Side-chain swaps in a nanobody against PTS sugar transporter subunit IIA

Target, PTS sugar transporter subunit IIA from Erysipelotrichaceae: MNVGMILISHGEFAKAALGSAEMIAGPQEQIIALALTEDKSLETLESEIVEAYQTLMKENDQVLALCDIYGGTPFNALLKTMLKGTPILAYTGLSLPLLIDLIFSRNTMNSMDELKKHILETQNMVLKEIELPSFDDEDEED

Starting nanobody, numbered sequentially along the chain: QVQLQESGGGLVQAGGSLRLSCAASGNTFISFGMGWYRQAPGKEREFVAAIFIFGSTNYADSVKGRFTISRDNAKNTVYLQMNSLKPEDTAVYYCASGGRQYWGQGTQVTVSS

In silico complex, binder last:
């Protein structure tokens, strides 16, 4: 299953997150980053989301979207697009470690239900306290 | 830039086993997921198995229970243990990383009936 991605944020955050991810993983295809600029209307952003969806569906089976924060204009534009019938799987809370994981993992799932489960599991791992190791109790799972 | 080198392919009888290796060199091996794809002649390349940045794994339904992916970070190497091989598993196996940006050259696996 091939999954295209849309990243949506206030300002340049989504584009910068993609740039940082590409610094680590190399140039990526089938990921479109959209910015809400000060001059951009909600309706313009909605149109860009639809256009991005249509472009991605040319080479993908499904589309996943990540936006920055719950309830903001990027979130509302995405939600309106979905209510009008564009079938996008969508999450808030775009972050660099989640994005880096999804760059590879999005295309390795047998279904969207597997992808949903994977996203939630990954999100639980993206924030960790950095602790000093104990040499006697050091974990071997790595 | 990441370079990937597969090894461990060969000819095996149905029901047999093989272990593929993918050695990675370059910038950041542990920073992203790695996986195996395969391509039979005249067919599209298909997903086989993946290990992700945080250590979880996934498999194509056709290989679940027969294939196991693992990683040795000290050696920058990913393994694919292939058990209970079938003639349908005959393909060139490719290692991939970086969201499928980086590919190895492939290793042939041939399963005779």
């Amino acid at each position: 299953m091939n999954v295209g991605m849309i990243l949506i944020s206030h300002g340049e955050f989504a584009k910068a997150a993609l740039g940082s991810a590409e610094m680590i993983a190399g140039p990526q295809e089938q990921i479109i980053a959209l910015a809400l600029t000060e001059d951009k209307s909600l309706e313009t952003l909605e149109s860009e989301i639809v256009e991005a969806y249509q472009t991605l569906m040319k080479e993908n089976d499904q589309v996943l979207a990540l936006c920055d924060i719950y309830g903001g204009t990027p979130f509302n534009a995405l939600l309106k697009t979905m209510l009008k019938g564009t079938p996008i799987l969508a999450y808030t809370g775009l972050s660099l470690p989640l994005l880096i994981d999804l760059i590879f993992s999005r295309n390795t799932m047998n279904s969207m239900d597997e992808l949903k489960k994977h996203i939630l599991e990954t999100q639980n791992m993206v924030l960790k306290e950095i602790e000093l190791p104990s040499f006697d109790d050091e974990d071997e799972e790595d | 830039q990441v370079q990937l080198q597969e090894s461990g392919g060969g000819l095996v009888q149905a029901g047999g086993s093989l272990r593929l290796s993918c050695a990675a060199s370059g910038n950041t091996f542990i920073s992203f997921g790695m996986g195996w794809y395969r391509q039979a002649p005249g067919k599209e390349r298909e997903f086989v198995a993946a290990i992700f940045i945080f250590g979880s794994t996934n498999y194509a339904d056709s290989v679940k229970g027969r294939f196991t992916i693992s990683r040795d970070n000290a050696k920058n190497t990913v393994y694919l243990q292939m058990n209970s091989l079938k003639p349908e598993d005959t393909a060139v196996y490719y290692c991939a990383s970086g969201g499928r940006q980086y590919w190895g050259q492939g290793t042939q696996v041939t399963v005779s009936s």

All structures and effects on binding described here were computed by a prediction model, not measured in a laboratory.

Variant 1. Swapping phenylalanine 32 to leucine and glycine 99 to glutamate left predicted binding about level with the starting design, which remained the incumbent. Leu32 kept CDR1's contact with target Ile24 and added Ala25, which Glu99 only grazed. CDR3 lost its hydrogen bonds to target Gln28 and Asn2, so gains and losses may have cancelled.

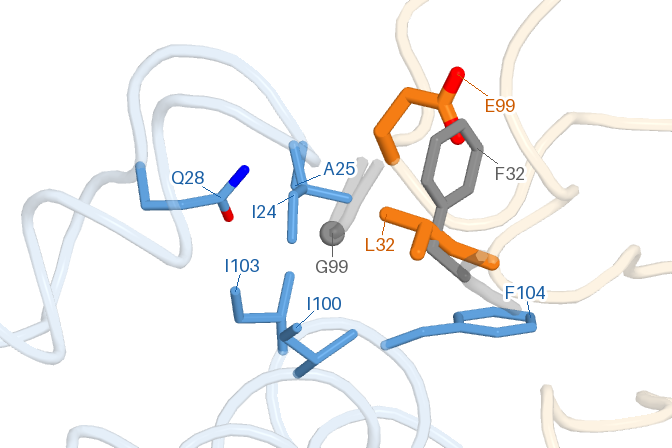
Phenylalanine 32 to leucine and glycine 99 to glutamate near target Ile24 and Ala25, with old side chains gray, new ones orange and target residues blue. These views use one predicted model apiece and draw its polar contacts as dashes; the discussion ignores those that don't recur across predictions.

Variant 2. Changing glycine 98 to aspartate was predicted to impair binding. The glycine's backbone had hydrogen-bonded to target Gln28, whereas the aspartate merely brushed Ala25, and binder Arg100 lost its bond to target Asn2. Variant 1 had shed both bonds without harm, so the cost more likely came from putting a charged side chain where glycine had fitted.

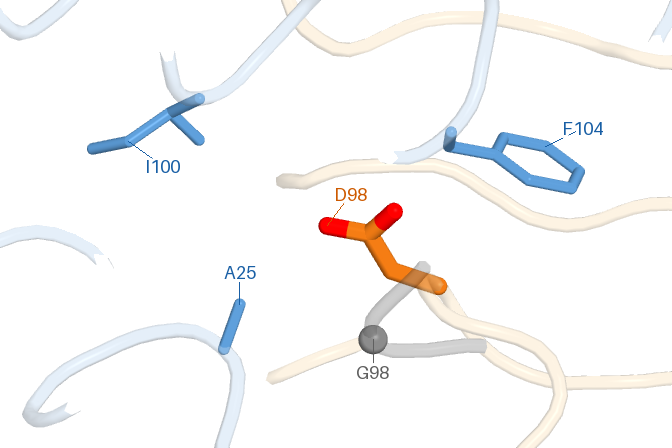
Glycine 98 to aspartate, with target Ala25, Ile100 and Phe104.

Variant 3. Swapping arginine 100 to serine made no appreciable difference in silico. The arginine had hydrogen-bonded to target Asn2 and rested against Asn107, while the short serine scarcely reached Phe104. Those arginine contacts apparently contributed little.

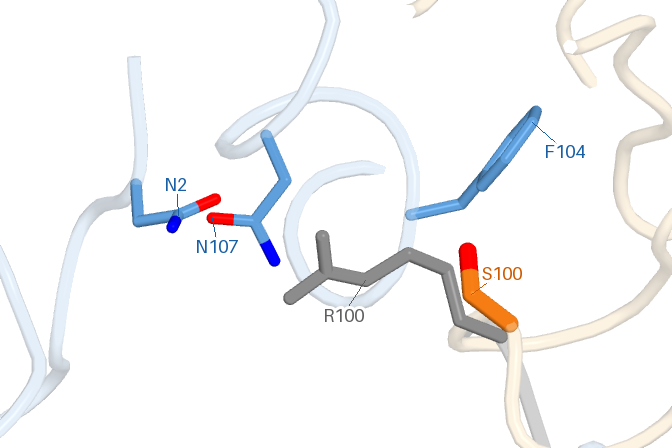
Arginine 100 to serine, with target Asn2, Phe104 and Asn107.

Variant 4. With asparagine 58 changed to arginine in CDR2, predicted binding held steady and the incumbent stayed. Arginine preserved the hydrogen bond to the backbone of target Thr108, replaced the one to Glu114 with a salt bridge, and lay against Met109. Binder Tyr59 lost its backbone bond to target Asn110, perhaps offsetting those gains.

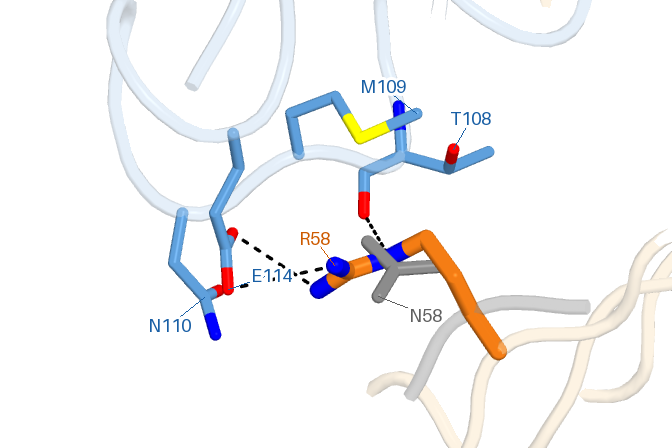
Asparagine 58 to arginine, with target Thr108, Met109, Asn110 and Glu114.

Variant 5. The pair of swaps phenylalanine 32 to tyrosine and phenylalanine 52 to tyrosine outperformed the incumbent in silico, and both were carried forward. Tyr32 still sat against target Ile24. Tyr52 retained the ring's contacts with target Phe104, Ser105, Thr108, Met109 and His118, and added a hydrogen bond to Thr108. A hydroxyl can supply a polar contact without sacrificing aromatic packing, a plausible explanation here, although neither swap was tested alone.

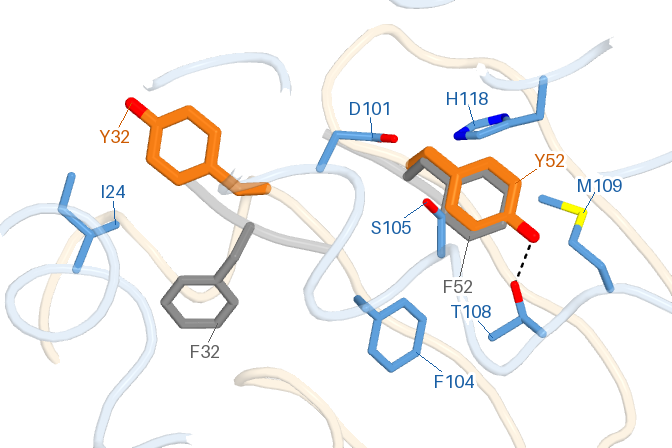
Phenylalanine 52 to tyrosine and phenylalanine 32 to tyrosine, with target Ile24, Phe104, Thr108 and His118.

Variant 6. Returning tyrosine 32 to phenylalanine while changing arginine 100 to tryptophan was predicted to impair binding. Either ring at position 32 touched target Ile24. The tryptophan gave up arginine's contacts with target Asn2 and Asn107 to lie on Phe104 and Thr108. Since serine had been tolerated there, the bulky ring or the missing hydroxyl at 32 seemed likelier culprits than the loss of arginine.

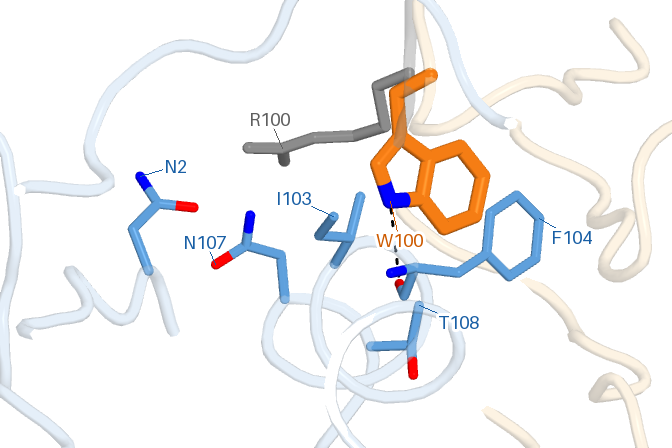
Arginine 100 to tryptophan, with target Asn2, Phe104, Asn107 and Thr108.

Variant 7. Swapping asparagine 58 to threonine produced a design that underperformed in silico. The hydrogen bonds to target Glu114 and the Thr108 backbone both disappeared, leaving only glancing contact. Asparagine and arginine had each engaged both partners, which suggested that this position needed a polar group with more reach than threonine's.

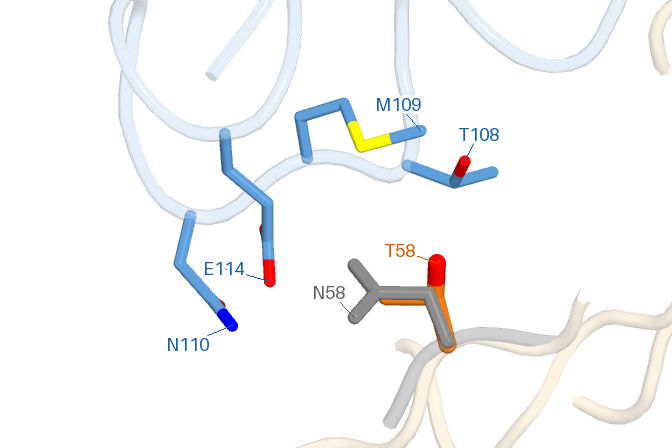
Asparagine 58 to threonine, with target Thr108, Met109 and Glu114.

Variant 8. Changing glycine 99 to isoleucine was predicted to improve binding, and this variant became the incumbent. Where glycine had hardly touched the target, isoleucine nestled against its Ile24, Ala25 and Ile103. CDR3 also changed partners: its contacts with target Gln28, Asn2 and Asn107 were lost, and binder Arg100 now bonded to the backbone of target Ile24 and lay on Ala25. The branched hydrocarbon probably suited this nonpolar patch in a way that the earlier glutamate had not.

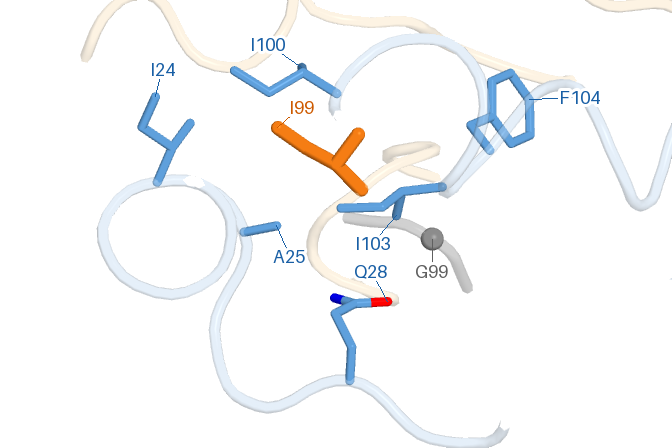
Glycine 99 to isoleucine, with target Ile24, Ala25 and Ile103.

Variant 9. Combining phenylalanine 54 to glutamine, asparagine 58 to alanine and arginine 100 to histidine was predicted to impair binding severely. No reliable binding orientation emerged, so the new contacts were unknown. In the incumbent, Phe54 had covered target Pro97, Thr122, Met125 and Val126, Asn58 had bonded to Thr108 and Glu114, and Arg100 to the backbone of Met23 and Ile24. Disturbing three separate sites was probably too much, but the blame could not be divided.

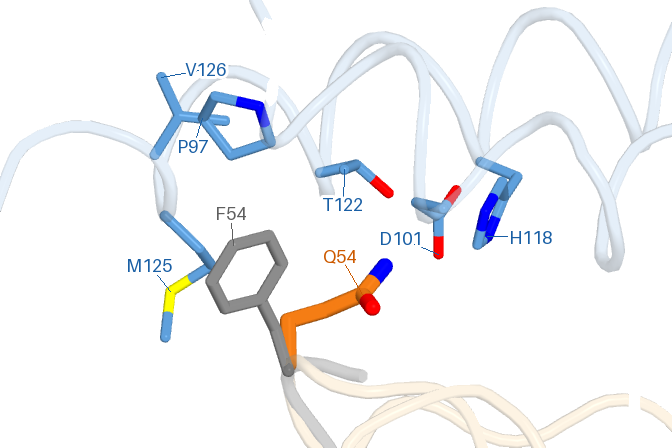
Phenylalanine 54 to glutamine, laid onto the earlier design's pose, with target Pro97, Thr122, Met125 and Val126.

Variant 10. A design carrying tyrosine 32 to phenylalanine, glycine 98 to leucine and arginine 100 to phenylalanine underperformed by a wide margin in silico. Phe32 touched target Ile24 and Ile100, as the incumbent's tyrosine did. Leu98 settled against target Phe104, while binder Ala50 lost contact with it. The phenylalanine at 100 found no stable partner, forfeiting arginine's bonds to the target backbone. Those lost bonds, or crowding at 98, may have driven the decline.

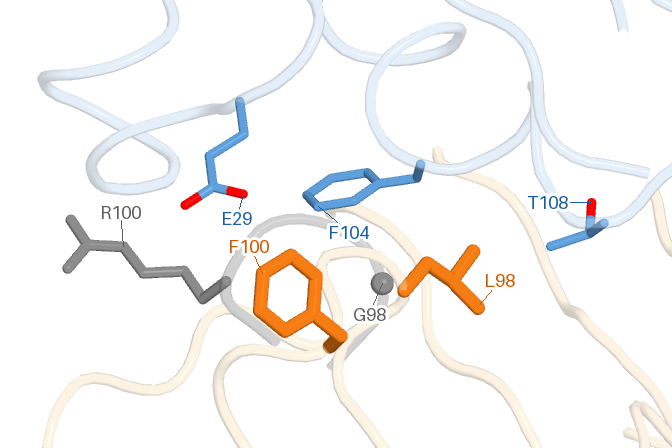
Arginine 100 to phenylalanine and glycine 98 to leucine, with the old binder laid onto the new pose beside target Glu29, Phe104 and Thr108.

Variant 11. Together, serine 56 to arginine and glycine 98 to tryptophan were predicted to impair binding greatly. Both original residues had made little contact. Arg56 formed a salt bridge with target Glu121 and hydrogen bonds to His118 and Thr122, and Trp98 spread over target Ile24, Ala25, Ile100, Ile103 and Phe104. Binder Arg100, however, lost its hold on target Ile24 and Ala25. The richer contacts did not explain so large a drop, though every replacement of Gly98 had now accompanied a decline, hinting that the loop needed glycine's small size or flexibility.

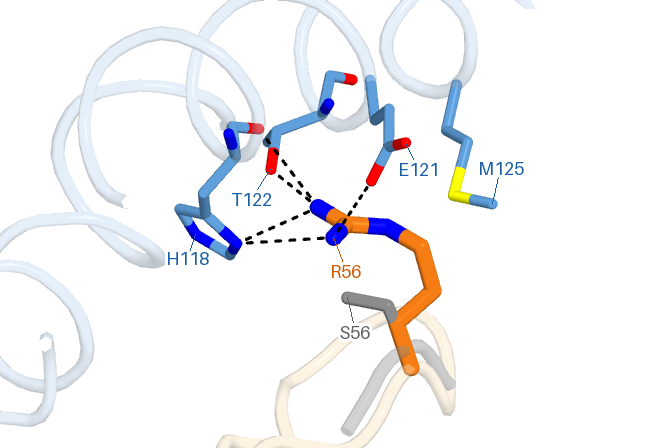
Serine 56 to arginine, with target His118, Glu121, Thr122 and Met125.

Variant 12. Swapping tyrosine 32 to isoleucine was predicted to impair binding. The tyrosine had rested on target Ile24 and Ile100, but isoleucine only skimmed Ile24. Leucine had maintained that contact in variant 1, so shape and reach probably mattered more than hydrophobicity alone.

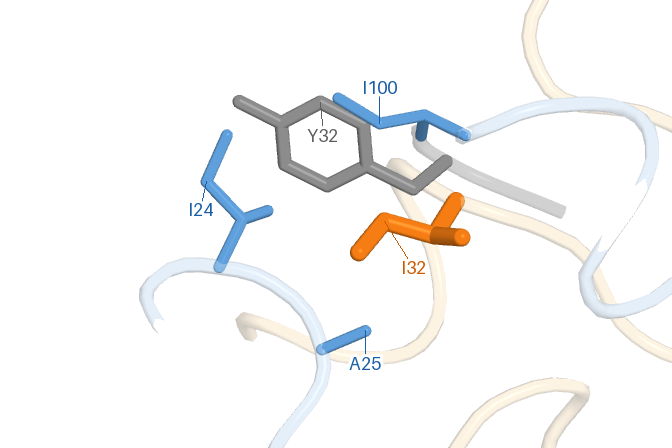
Tyrosine 32 to isoleucine, with target Ile24, Ala25 and Ile100.

Variant 13. With glycine 33 changed to alanine and isoleucine 99 to tryptophan, the design underperformed in silico. Ala33 made firmer contact with target Phe104, and Trp99 touched the same patch as isoleucine had. Yet binder Tyr32 came away from target Ile24, and binder Arg100 from Ile24 and Ala25. The added bulk of either swap may have displaced these neighbors without winning much in return.

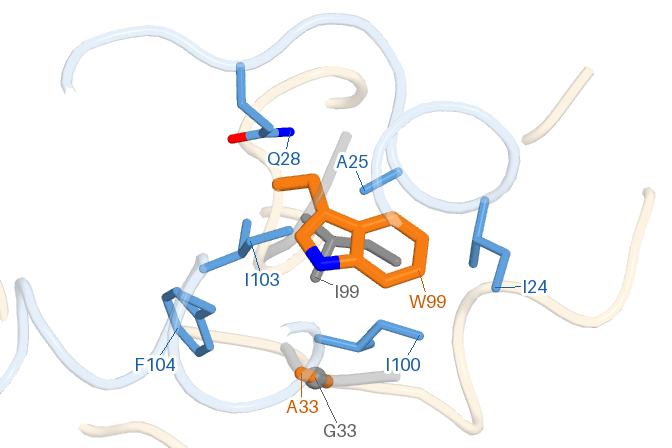
Isoleucine 99 to tryptophan and glycine 33 to alanine, with target Ile24, Ala25, Ile103 and Phe104.

Variant 14. Three adjacent CDR2 swaps, isoleucine 51 to leucine, tyrosine 52 to threonine and isoleucine 53 to leucine, sharply impaired predicted binding. The leucines behaved like their predecessors, with 51 grazing target Phe104 and 53 lying against Asp101. Of the tyrosine's broad footprint, Thr52 kept only target His118. Binder Asn58 also lost its bonds to target Glu114 and the Thr108 backbone, though it found another to Thr108. Removing the ring was the likeliest cause, but it was not isolated.

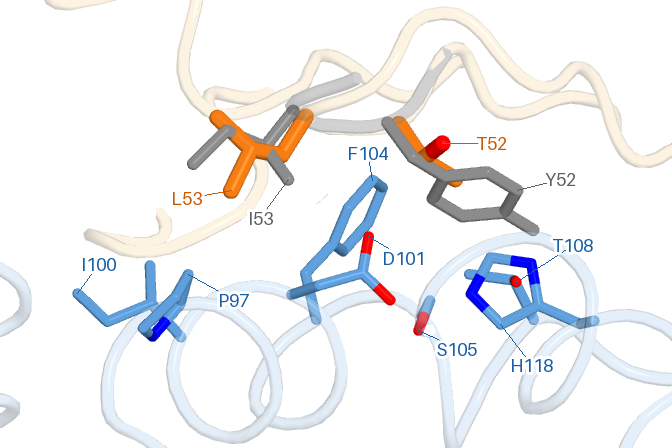
Tyrosine 52 to threonine and isoleucine 53 to leucine, with target Asp101, Phe104, Thr108 and His118.

Variant 15. The combination of methionine 34 to valine, isoleucine 53 to methionine and serine 56 to threonine outperformed the incumbent in silico, and all three were kept. Position 34 remained barely in touch with the target. The longer, flexible Met53 reached target Pro97 and Ile100 as well as Asp101, and Thr56 gained contact with target Met125. Fuller nonpolar packing on either side of binder Phe54 may have been responsible, although no single swap could be credited.

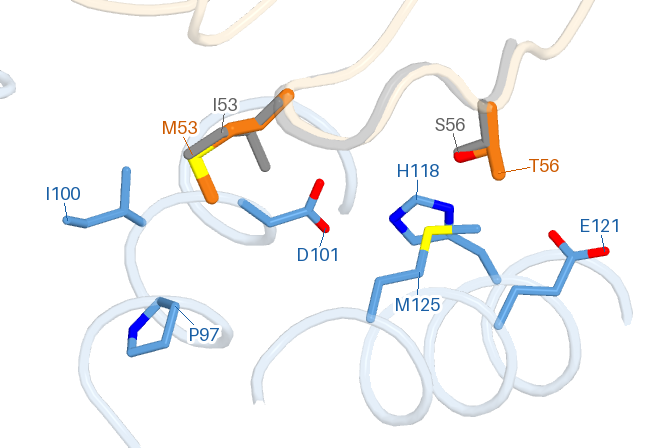
Isoleucine 53 to methionine and serine 56 to threonine, with target Pro97, Ile100, Asp101 and Met125.

Variant 15 was the best design overall, with a confidently modelled interface and far better predicted binding than the start. It carried Tyr32, Val34, Tyr52, Met53, Thr56 and Ile99.

Its sequence: QVQLQESGGGLVQAGGSLRLSCAASGNTFISYGVGWYRQAPGKEREFVAAIYMFGTTNYADSVKGRFTISRDNAKNTVYLQMNSLKPEDTAVYYCASGIRQYWGQGTQVTVSS

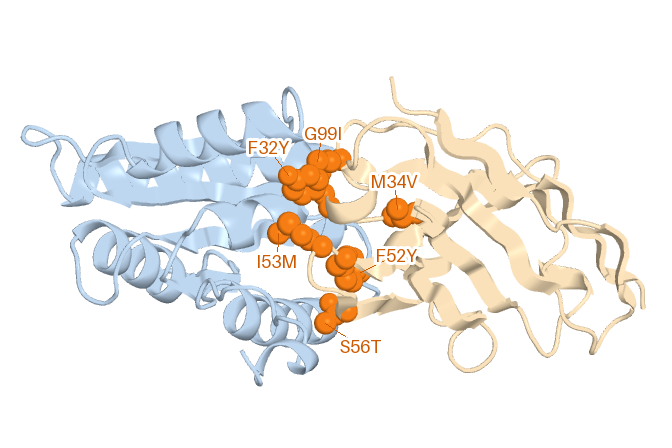
The whole final complex, with the target pale blue, the binder pale orange and side chains that differ from the start as orange spheres.

The predictions favored a binder that covered the target's nonpolar helical surfaces, with CDR2 carrying much of the interface. That meant a tyrosine at 52 across target Phe104, Thr108 and His118, beside Met53, Phe54 and Thr56 over the surface from target Pro97 to Met125. Around target Ile24 and Ala25, they favored tyrosine at 32 and a medium-sized hydrophobic residue such as isoleucine at 99, with Arg100 bonding to the target backbone. At the polar edge, binder position 58 needed to reach both target Thr108 and Glu114, while binder Tyr59 and Asp61 engaged Asn110 and Lys64 paired with Glu114.

The predictions argued against short, branched side chains at binder positions 32 and 58, and against replacing Gly98. Less certainly, because these swaps came in combinations, they disfavored removing the rings at 52 and 54 or adding aromatic bulk at 99 and 100. Extra contacts tended to help when the neighboring ones survived.